Shaping a minibinder against a molybdopterin-binding domain

The target was an oxidoreductase molybdopterin-binding domain-containing protein from Chlorobiaceae, possibly just one domain of the full protein.

Target sequence: MRVVENENTAIVCDSGQTKHRYRTFRGVLLKDFIDSAGVDMPNPRRRGEYYVLVRSTDDYNVIFAYNELYYGPAGEHTWVVFETDGEPLGENGPFLLLTAGDRVTGPRYVKCVNAVEVSKVAVPAP

Starting minibinder, 64 residues: QSVYDSPVSPELLARIEAWADRSRRGGGEARFDLDEAAELFAAYPNLNQALMKLAEKRKKERNQ

Predicted complex (target, then binder):
Amino acid sequence: MRVVENENTAIVCDSGQTKHRYRTFRGVLLKDFIDSAGVDMPNPRRRGEYYVLVRSTDDYNVIFAYNELYYGPAGEHTWVVFETDGEPLGENGPFLLLTAGDRVTGPRYVKCVNAVEVSKVAVPAP
Amino acid sequence: QSVYDSPVSPELLARIEAWADRSRRGGGEARFDLDEAAELFAAYPNLNQALMKLAEKRKKERNQ
């Protein structure tokens, strides 16, 4: 498990204002959750058509391109979090999504996360 | 030394692997039930270590 003890993780809205700040958190990288399932994509050339949907009980949902998690910087900074500032999440649980690498972090900050889905986009035939 | 750093038992590994296996849908698709994961966390505070061990195992299998 990785604890980010000295990191100031700010939730920043489009205006640049900080809405929340966490001194520490405990979590697992989103890509490690996905890797635990050992998904078998039948055509690796089509990985660019897969997305990851993070769902919440308060109906705020966000997506990531699969490849942005595996071949871009987001994969090293996107956390499924179970503890903040040394405390259980309480009403914000069971998990939080933190995107510590986004320049503006608020749009992909998700409380009350209860599902993660990996899906292929339906691409119409030419 | 916290409860989150305890050694991962074979029982926990089996339970997290079963949860992860139930998450696969075929075709490279999956759905992870994080309410179920939270229940496992209540029983096994070191679940995150088990998840990371499983993820490493699966990465090695994929990259072989």

The site took in a target helix running from D32 to A37, a strand from N114 to K120, and a neighboring patch that included V28, F82, P94 and F95. The binder met it with three helices, a short strand and their loops. Every structure and binding outcome here was computed, not measured. Each trial made one or more swaps in the best binder so far, the baseline, and was compared with it.

Trial 1. I16V against the starting design: the predicted binding advantage went to the variant. Position 16, in the binder's first helix, made no lasting contact with the target as either isoleucine or the smaller valine. Elsewhere, binder Y4 picked up packing against target E83, but the contacts do not really explain the gain. V16 joined the baseline.

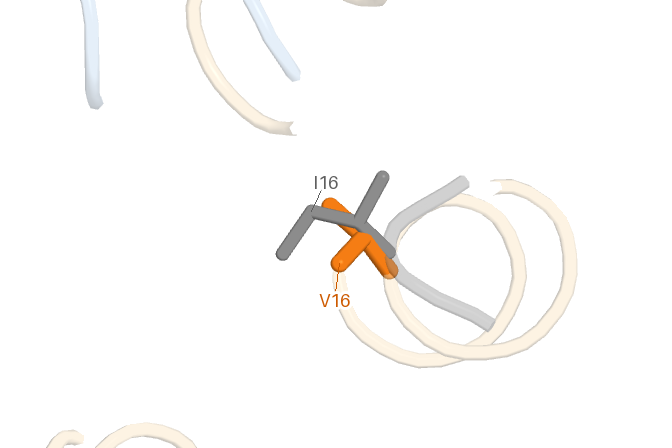
The I16V swap, with no target residue near enough to draw; close-ups show old side chains in gray, new ones in orange and target residues in blue. Dashes in these pictures mark polar contacts in a single prediction; the text follows the consensus of the predictions, so the two can differ.

Trial 2. With Q49A/L51I, the complex was predicted to form more readily. Both positions lay in the binder's third helix. Q49 had rested against target M1, which alanine only grazed, while isoleucine at 51 kept leucine's hydrophobic contact with target F33. Nearby, binder M52 gained contact with target V28, and binder A55 with target S36. The helix may have settled more snugly, though this trial could not say which swap was responsible. Both were kept.

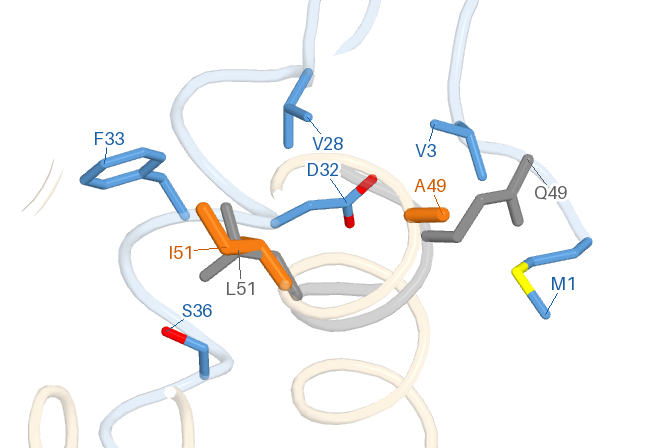
Q49A/L51I with target M1, V28, D32, F33 and S36.

Trial 3. Once R24D/R58Y was made, the modelled interaction was undermined. R24, in a binder loop, had hydrogen-bonded to the backbone of target A37; aspartate lost that bond and touched target V39 instead. In the third helix, tyrosine at 58 lay along target S36, A37 and G38 but gave up arginine's hydrogen bond to the S36 backbone. Arginines suit the exposed carbonyls at the end of a helix, so either loss could have mattered. The baseline stayed.

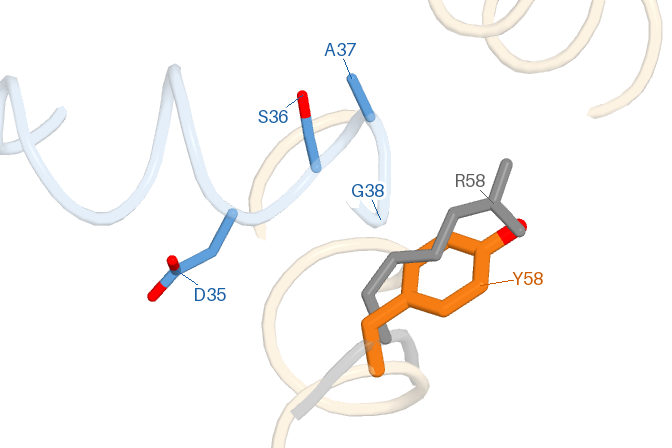
R58Y beside target D35, S36, A37 and G38.

Trial 4. G27I/A30S against the baseline: a large predicted advantage to the baseline. G27, in the loop before the binder's strand, had made a backbone hydrogen bond to target Y50, whereas isoleucine leaned on target P42. Serine at 30 kept the backbone pairing with target V118 but lost alanine's packing there. Between them, binder E29 lost its hold on target V118, S119 and K120. The loop may need glycine's flexibility, or the strand a nonpolar side chain at 30. Neither swap was kept.

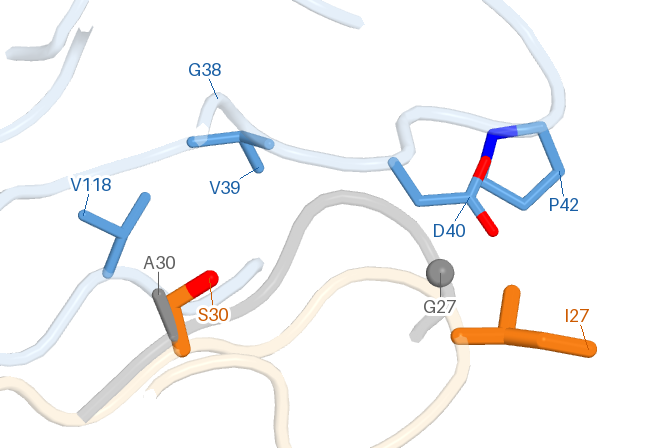
G27I/A30S with target V39, D40, P42 and V118.

Trial 5. With Y4S/A38L, the complex was expected to form less readily. Near the binder's N-terminus, Y4 had lain against target R26 and F82 and hydrogen-bonded to target E83. Serine, far shorter, touched only target M1. In the second helix, leucine at 38 met target P94 just as alanine had. Losing the tyrosine was the more visible change, but the bulkier leucine may also have contributed. Both were dropped.

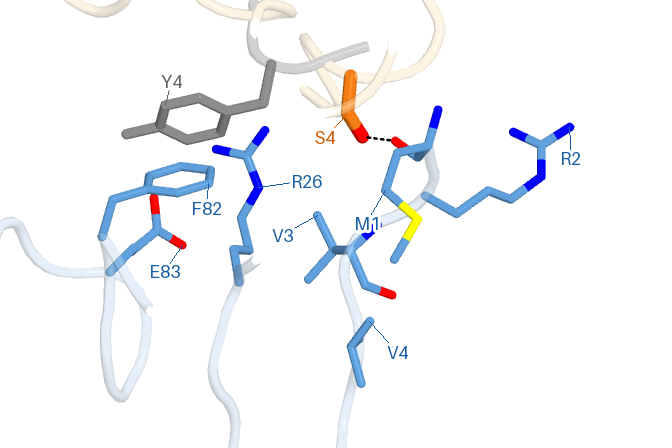
Y4S near target M1, R26, F82 and E83.

Trial 6. Once A42K was made, the predicted interaction was about the same as the baseline's. Neither alanine nor lysine at this second-helix position kept up any contact with the target, which probably explains why a long, charged side chain made so little difference. The baseline retained A42.

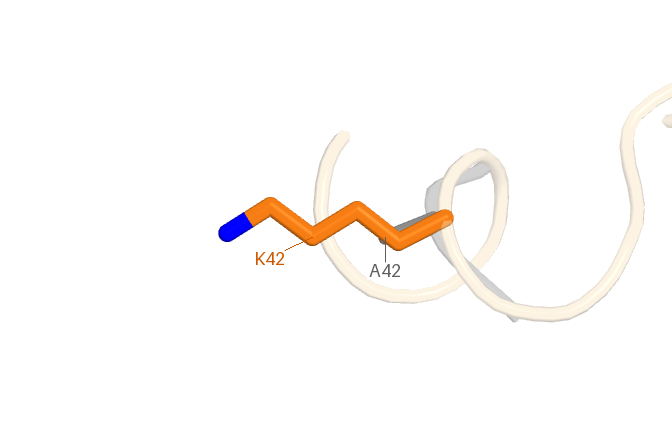
A42K, with no target residue close enough to be shown.

Trial 7. E39K/N48F against the baseline: the variant had the advantage in predicted binding. Position 39, in the second helix, stayed clear of the target with either charge. In the third helix, N48 had touched target V28 and F82, and phenylalanine kept both while also reaching target F33 and F95. Binder A38 and F41 gained packing on target F95 as well. An aromatic ring is a natural fit for such a greasy patch, making N48F the likelier cause, though the swaps arrived together. Both were carried forward.

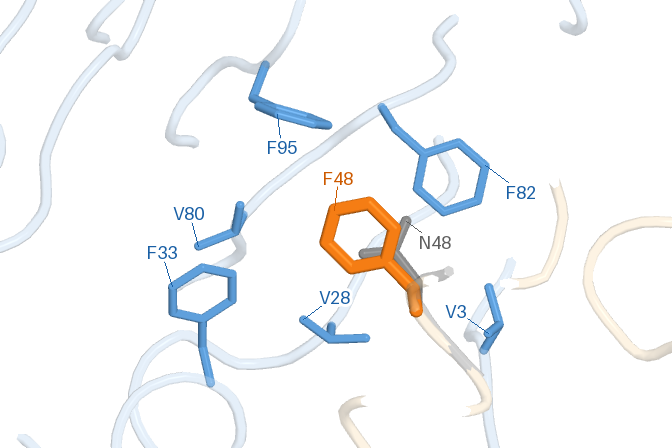
N48F among target V28, F33, V80, F82 and F95.

Trial 8. With F32R/A38K, the complex was predicted to form far less readily. F32, on the binder's strand, had nestled among target F33, I34, A37 and V116 while pairing its backbone with V116. Binder A38 had sat against target P94 and F95. The variant could not be placed on the target with any confidence, so its contacts are unknown. Putting positive charges into two hydrophobic spots was a plausible cause, and the baseline stood.

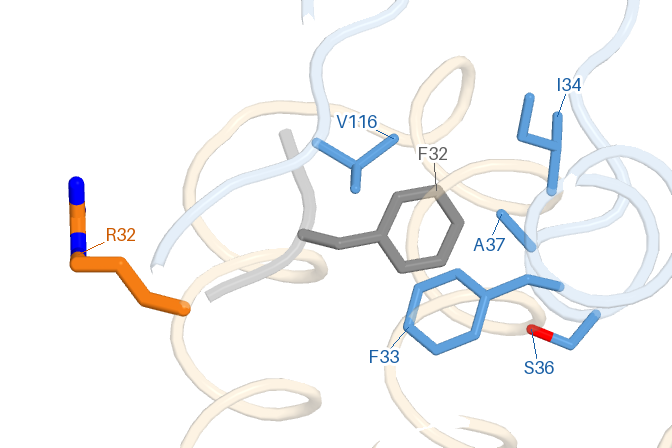
F32R with target F33, I34, A37 and V116, the variant laid onto the earlier design's pose.

Trial 9. Once R31V/M52I was made, the modelled interaction was essentially preserved. On the binder's strand, R31 had formed a salt bridge with target E117 but also sat near the like charge of target R55. Valine shed both the attraction and the repulsion, which may have cancelled, and still touched E117. In the third helix, isoleucine at 52 kept methionine's contact with target V28 and traded target D32 for M1. The baseline was unchanged.

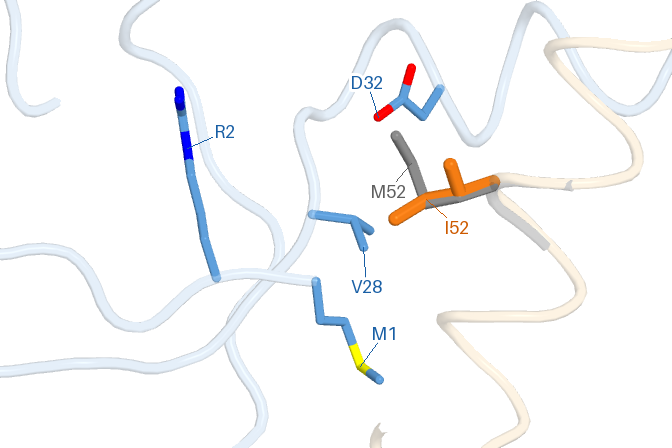
M52I with target M1, R2, V28 and D32.

Trial 10. L40K/K59L against the baseline: predicted binding favored the baseline by a wide margin. K59, in the third helix, had formed a salt bridge with target D32, which leucine could only rest against. Position 40, in the second helix, had no lasting target contact before or after. The binder shifted on the target, and its Y4 lost target R26 and E83 while its W19 lost target F33. The missing salt bridge may have contributed, or lysine at 40 may have disturbed the binder's own packing. Neither swap stayed.

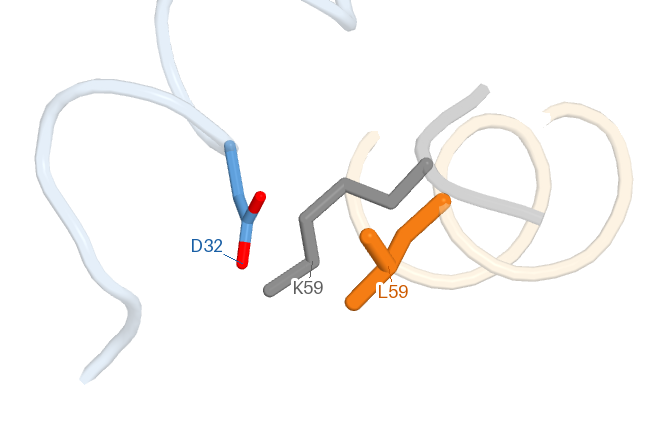
K59L beside target D32, with the old binder laid onto the new pose.

Trial 11. With R58E, the complex was expected to form about as readily as before. In this baseline, binder R58 lay against target S36 and G38, and glutamate kept only the G38 contact. That a full charge reversal was tolerated suggests this arginine contributed little, and hints that R24D was the costlier swap in trial 3, although tyrosine at 58 was never tested alone. R58 remained.

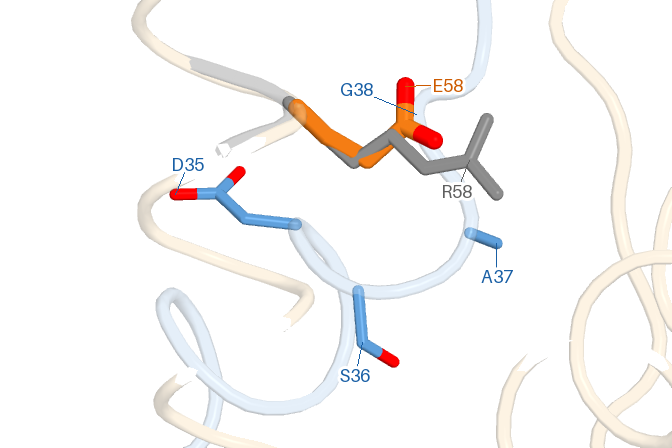
R58E alongside target D35, S36, A37 and G38.

Trial 12. Once A37E/A38W was made, the predicted interaction was severely undermined. These neighboring alanines in the binder's second helix had both touched target F95. Glutamate at 37 lost that contact, while tryptophan at 38 still met target P94 and F95. Binder F41 also lost target F95, and binder L34 lost target V116. The helix appears to lie close to the target here, leaving little room for charge or bulk. Both alanines stayed.

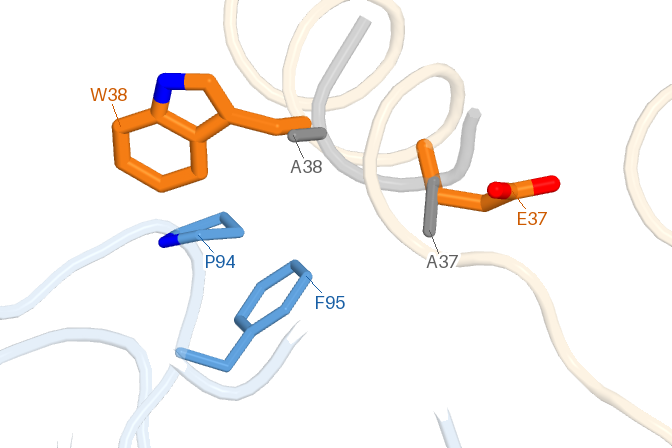
A37E/A38W against target P94 and F95.

Trial 13. A42K/F48N against the baseline: the computed binding advantage lay with the baseline. Lysine at 42 again stayed off the target. Asparagine at 48 kept target V28 and F82 but no longer reached F33 or F95, and binder A38 and F41 lost their packing on target F95. Since A42K alone had been neutral in trial 6, the loss pointed to the missing ring, supporting N48F as the source of the gain in trial 7. The variant was set aside.

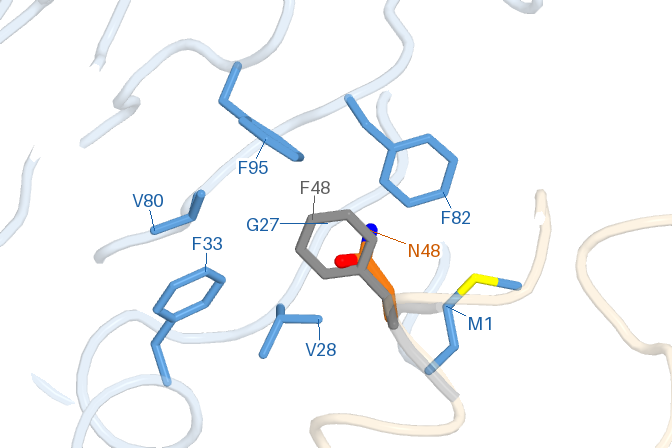
F48N among target V28, F33, V80, F82 and F95.

Trial 14. With I51L, the complex was predicted to form about as readily as the baseline's. Restoring the original leucine preserved the contact with target F33, so either hydrophobic shape seemed to serve. This suggests that Q49A mattered more in trial 2, though the baseline had changed since then. I51 was retained.

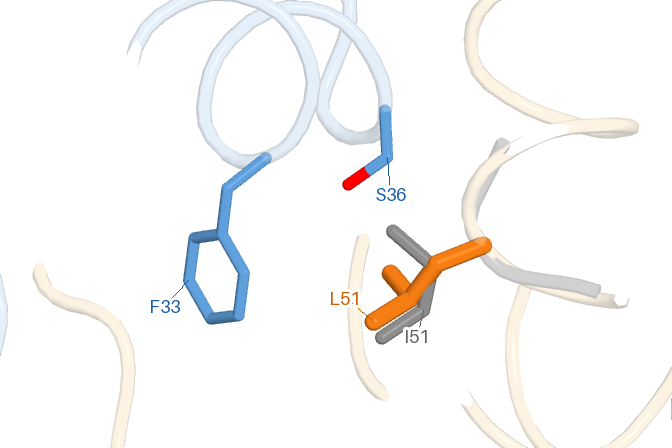
I51L next to target F33 and S36.

Trial 15. Once A38L/F48V was made, the modelled interaction was greatly weakened. Leucine at 38 touched target P94 but lost F95. Valine at 48, like asparagine before it, reached target V28 and F82 but not F33 or F95, and binder F41 lost target F95 too. Hydrophobicity alone was apparently no substitute for phenylalanine's reach, though crowding at 38 may have shared the blame. Neither swap was kept.

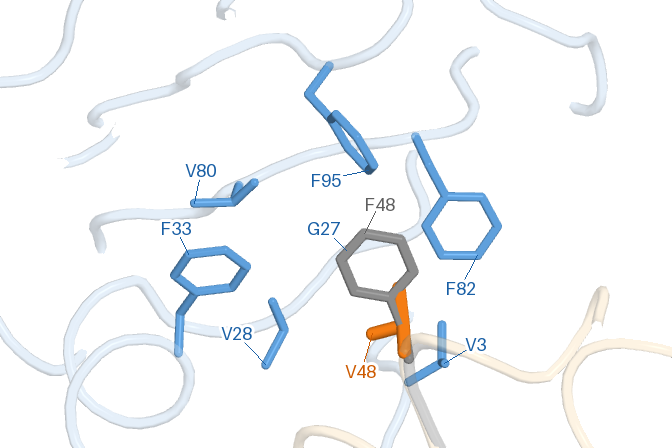
F48V among target V28, F33, V80, F82 and F95.

Trial 16. R24F/K59L against the baseline: predicted binding favored the baseline. Phenylalanine at 24, like aspartate earlier, lost the hydrogen bond to the backbone of target A37 and touched target V39 instead. Leucine at 59 kept contact with target D35 but gave up the salt bridge to D32. Either polar loss could account for the result. The drop was smaller than in trial 10, hinting that L40K had done harm of its own there. The baseline held.

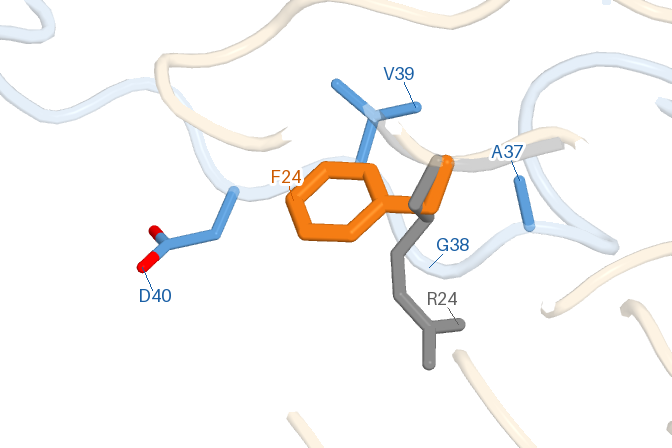
R24F near target A37, G38, V39 and D40.

Trial 17. With I51E/L54A, the complex was expected to form much less readily. Glutamate at 51 left target F33 for S36, and alanine at 54 lost leucine's contact with target S36. Farther off, binder A37 lost target F95 and binder L34 lost target V113. The third helix probably needed its nonpolar face against the target helix, although the two swaps could not be separated. Both were discarded.

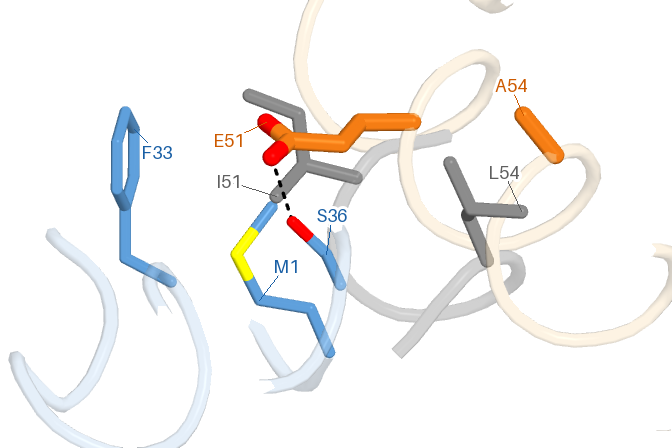
I51E/L54A with target M1, F33 and S36.

The best design was the one from trial 7, carrying I16V/E39K/N48F/Q49A/L51I. It was predicted to bind far better than the starting design, with a confidently modelled interface.

Final sequence: QSVYDSPVSPELLARVEAWADRSRRGGGEARFDLDEAAKLFAAYPNLFAAIMKLAEKRKKERNQ

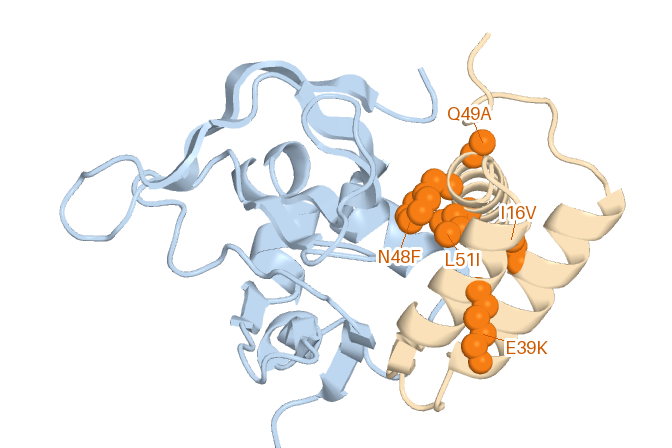
The whole final complex, with the target in pale blue, the binder in pale orange and the side chains that differ from the start as orange spheres.

For this target, the predictions favored a hydrophobic center built around target F33, F82 and F95. The best-supported choice was phenylalanine at binder position 48, which bridged that cluster. Around it, the favored designs had F32 and L34 against the target's helix and strand, isoleucine or leucine at 51, leucine at 54, and small alanines at 37 and 38. Backbone hydrogen bonds from binder positions 30, 32 and 34 to target V118, V116 and N114 aligned the interface, with a glycine-rich loop leading in.

At the rim, the predictions favored binder Y4 by target E83, R24 at the backbone of target A37, and K59 opposite target D32, while positions 31, 42, 52 and 58 tolerated the changes seen in tied trials. They disfavored charge in the hydrophobic center, bulk at 38, a shorter side chain at 48, and disturbing G27 and A30 together. Most of these warnings came from paired swaps, so they are firmer for the combinations than for any single residue.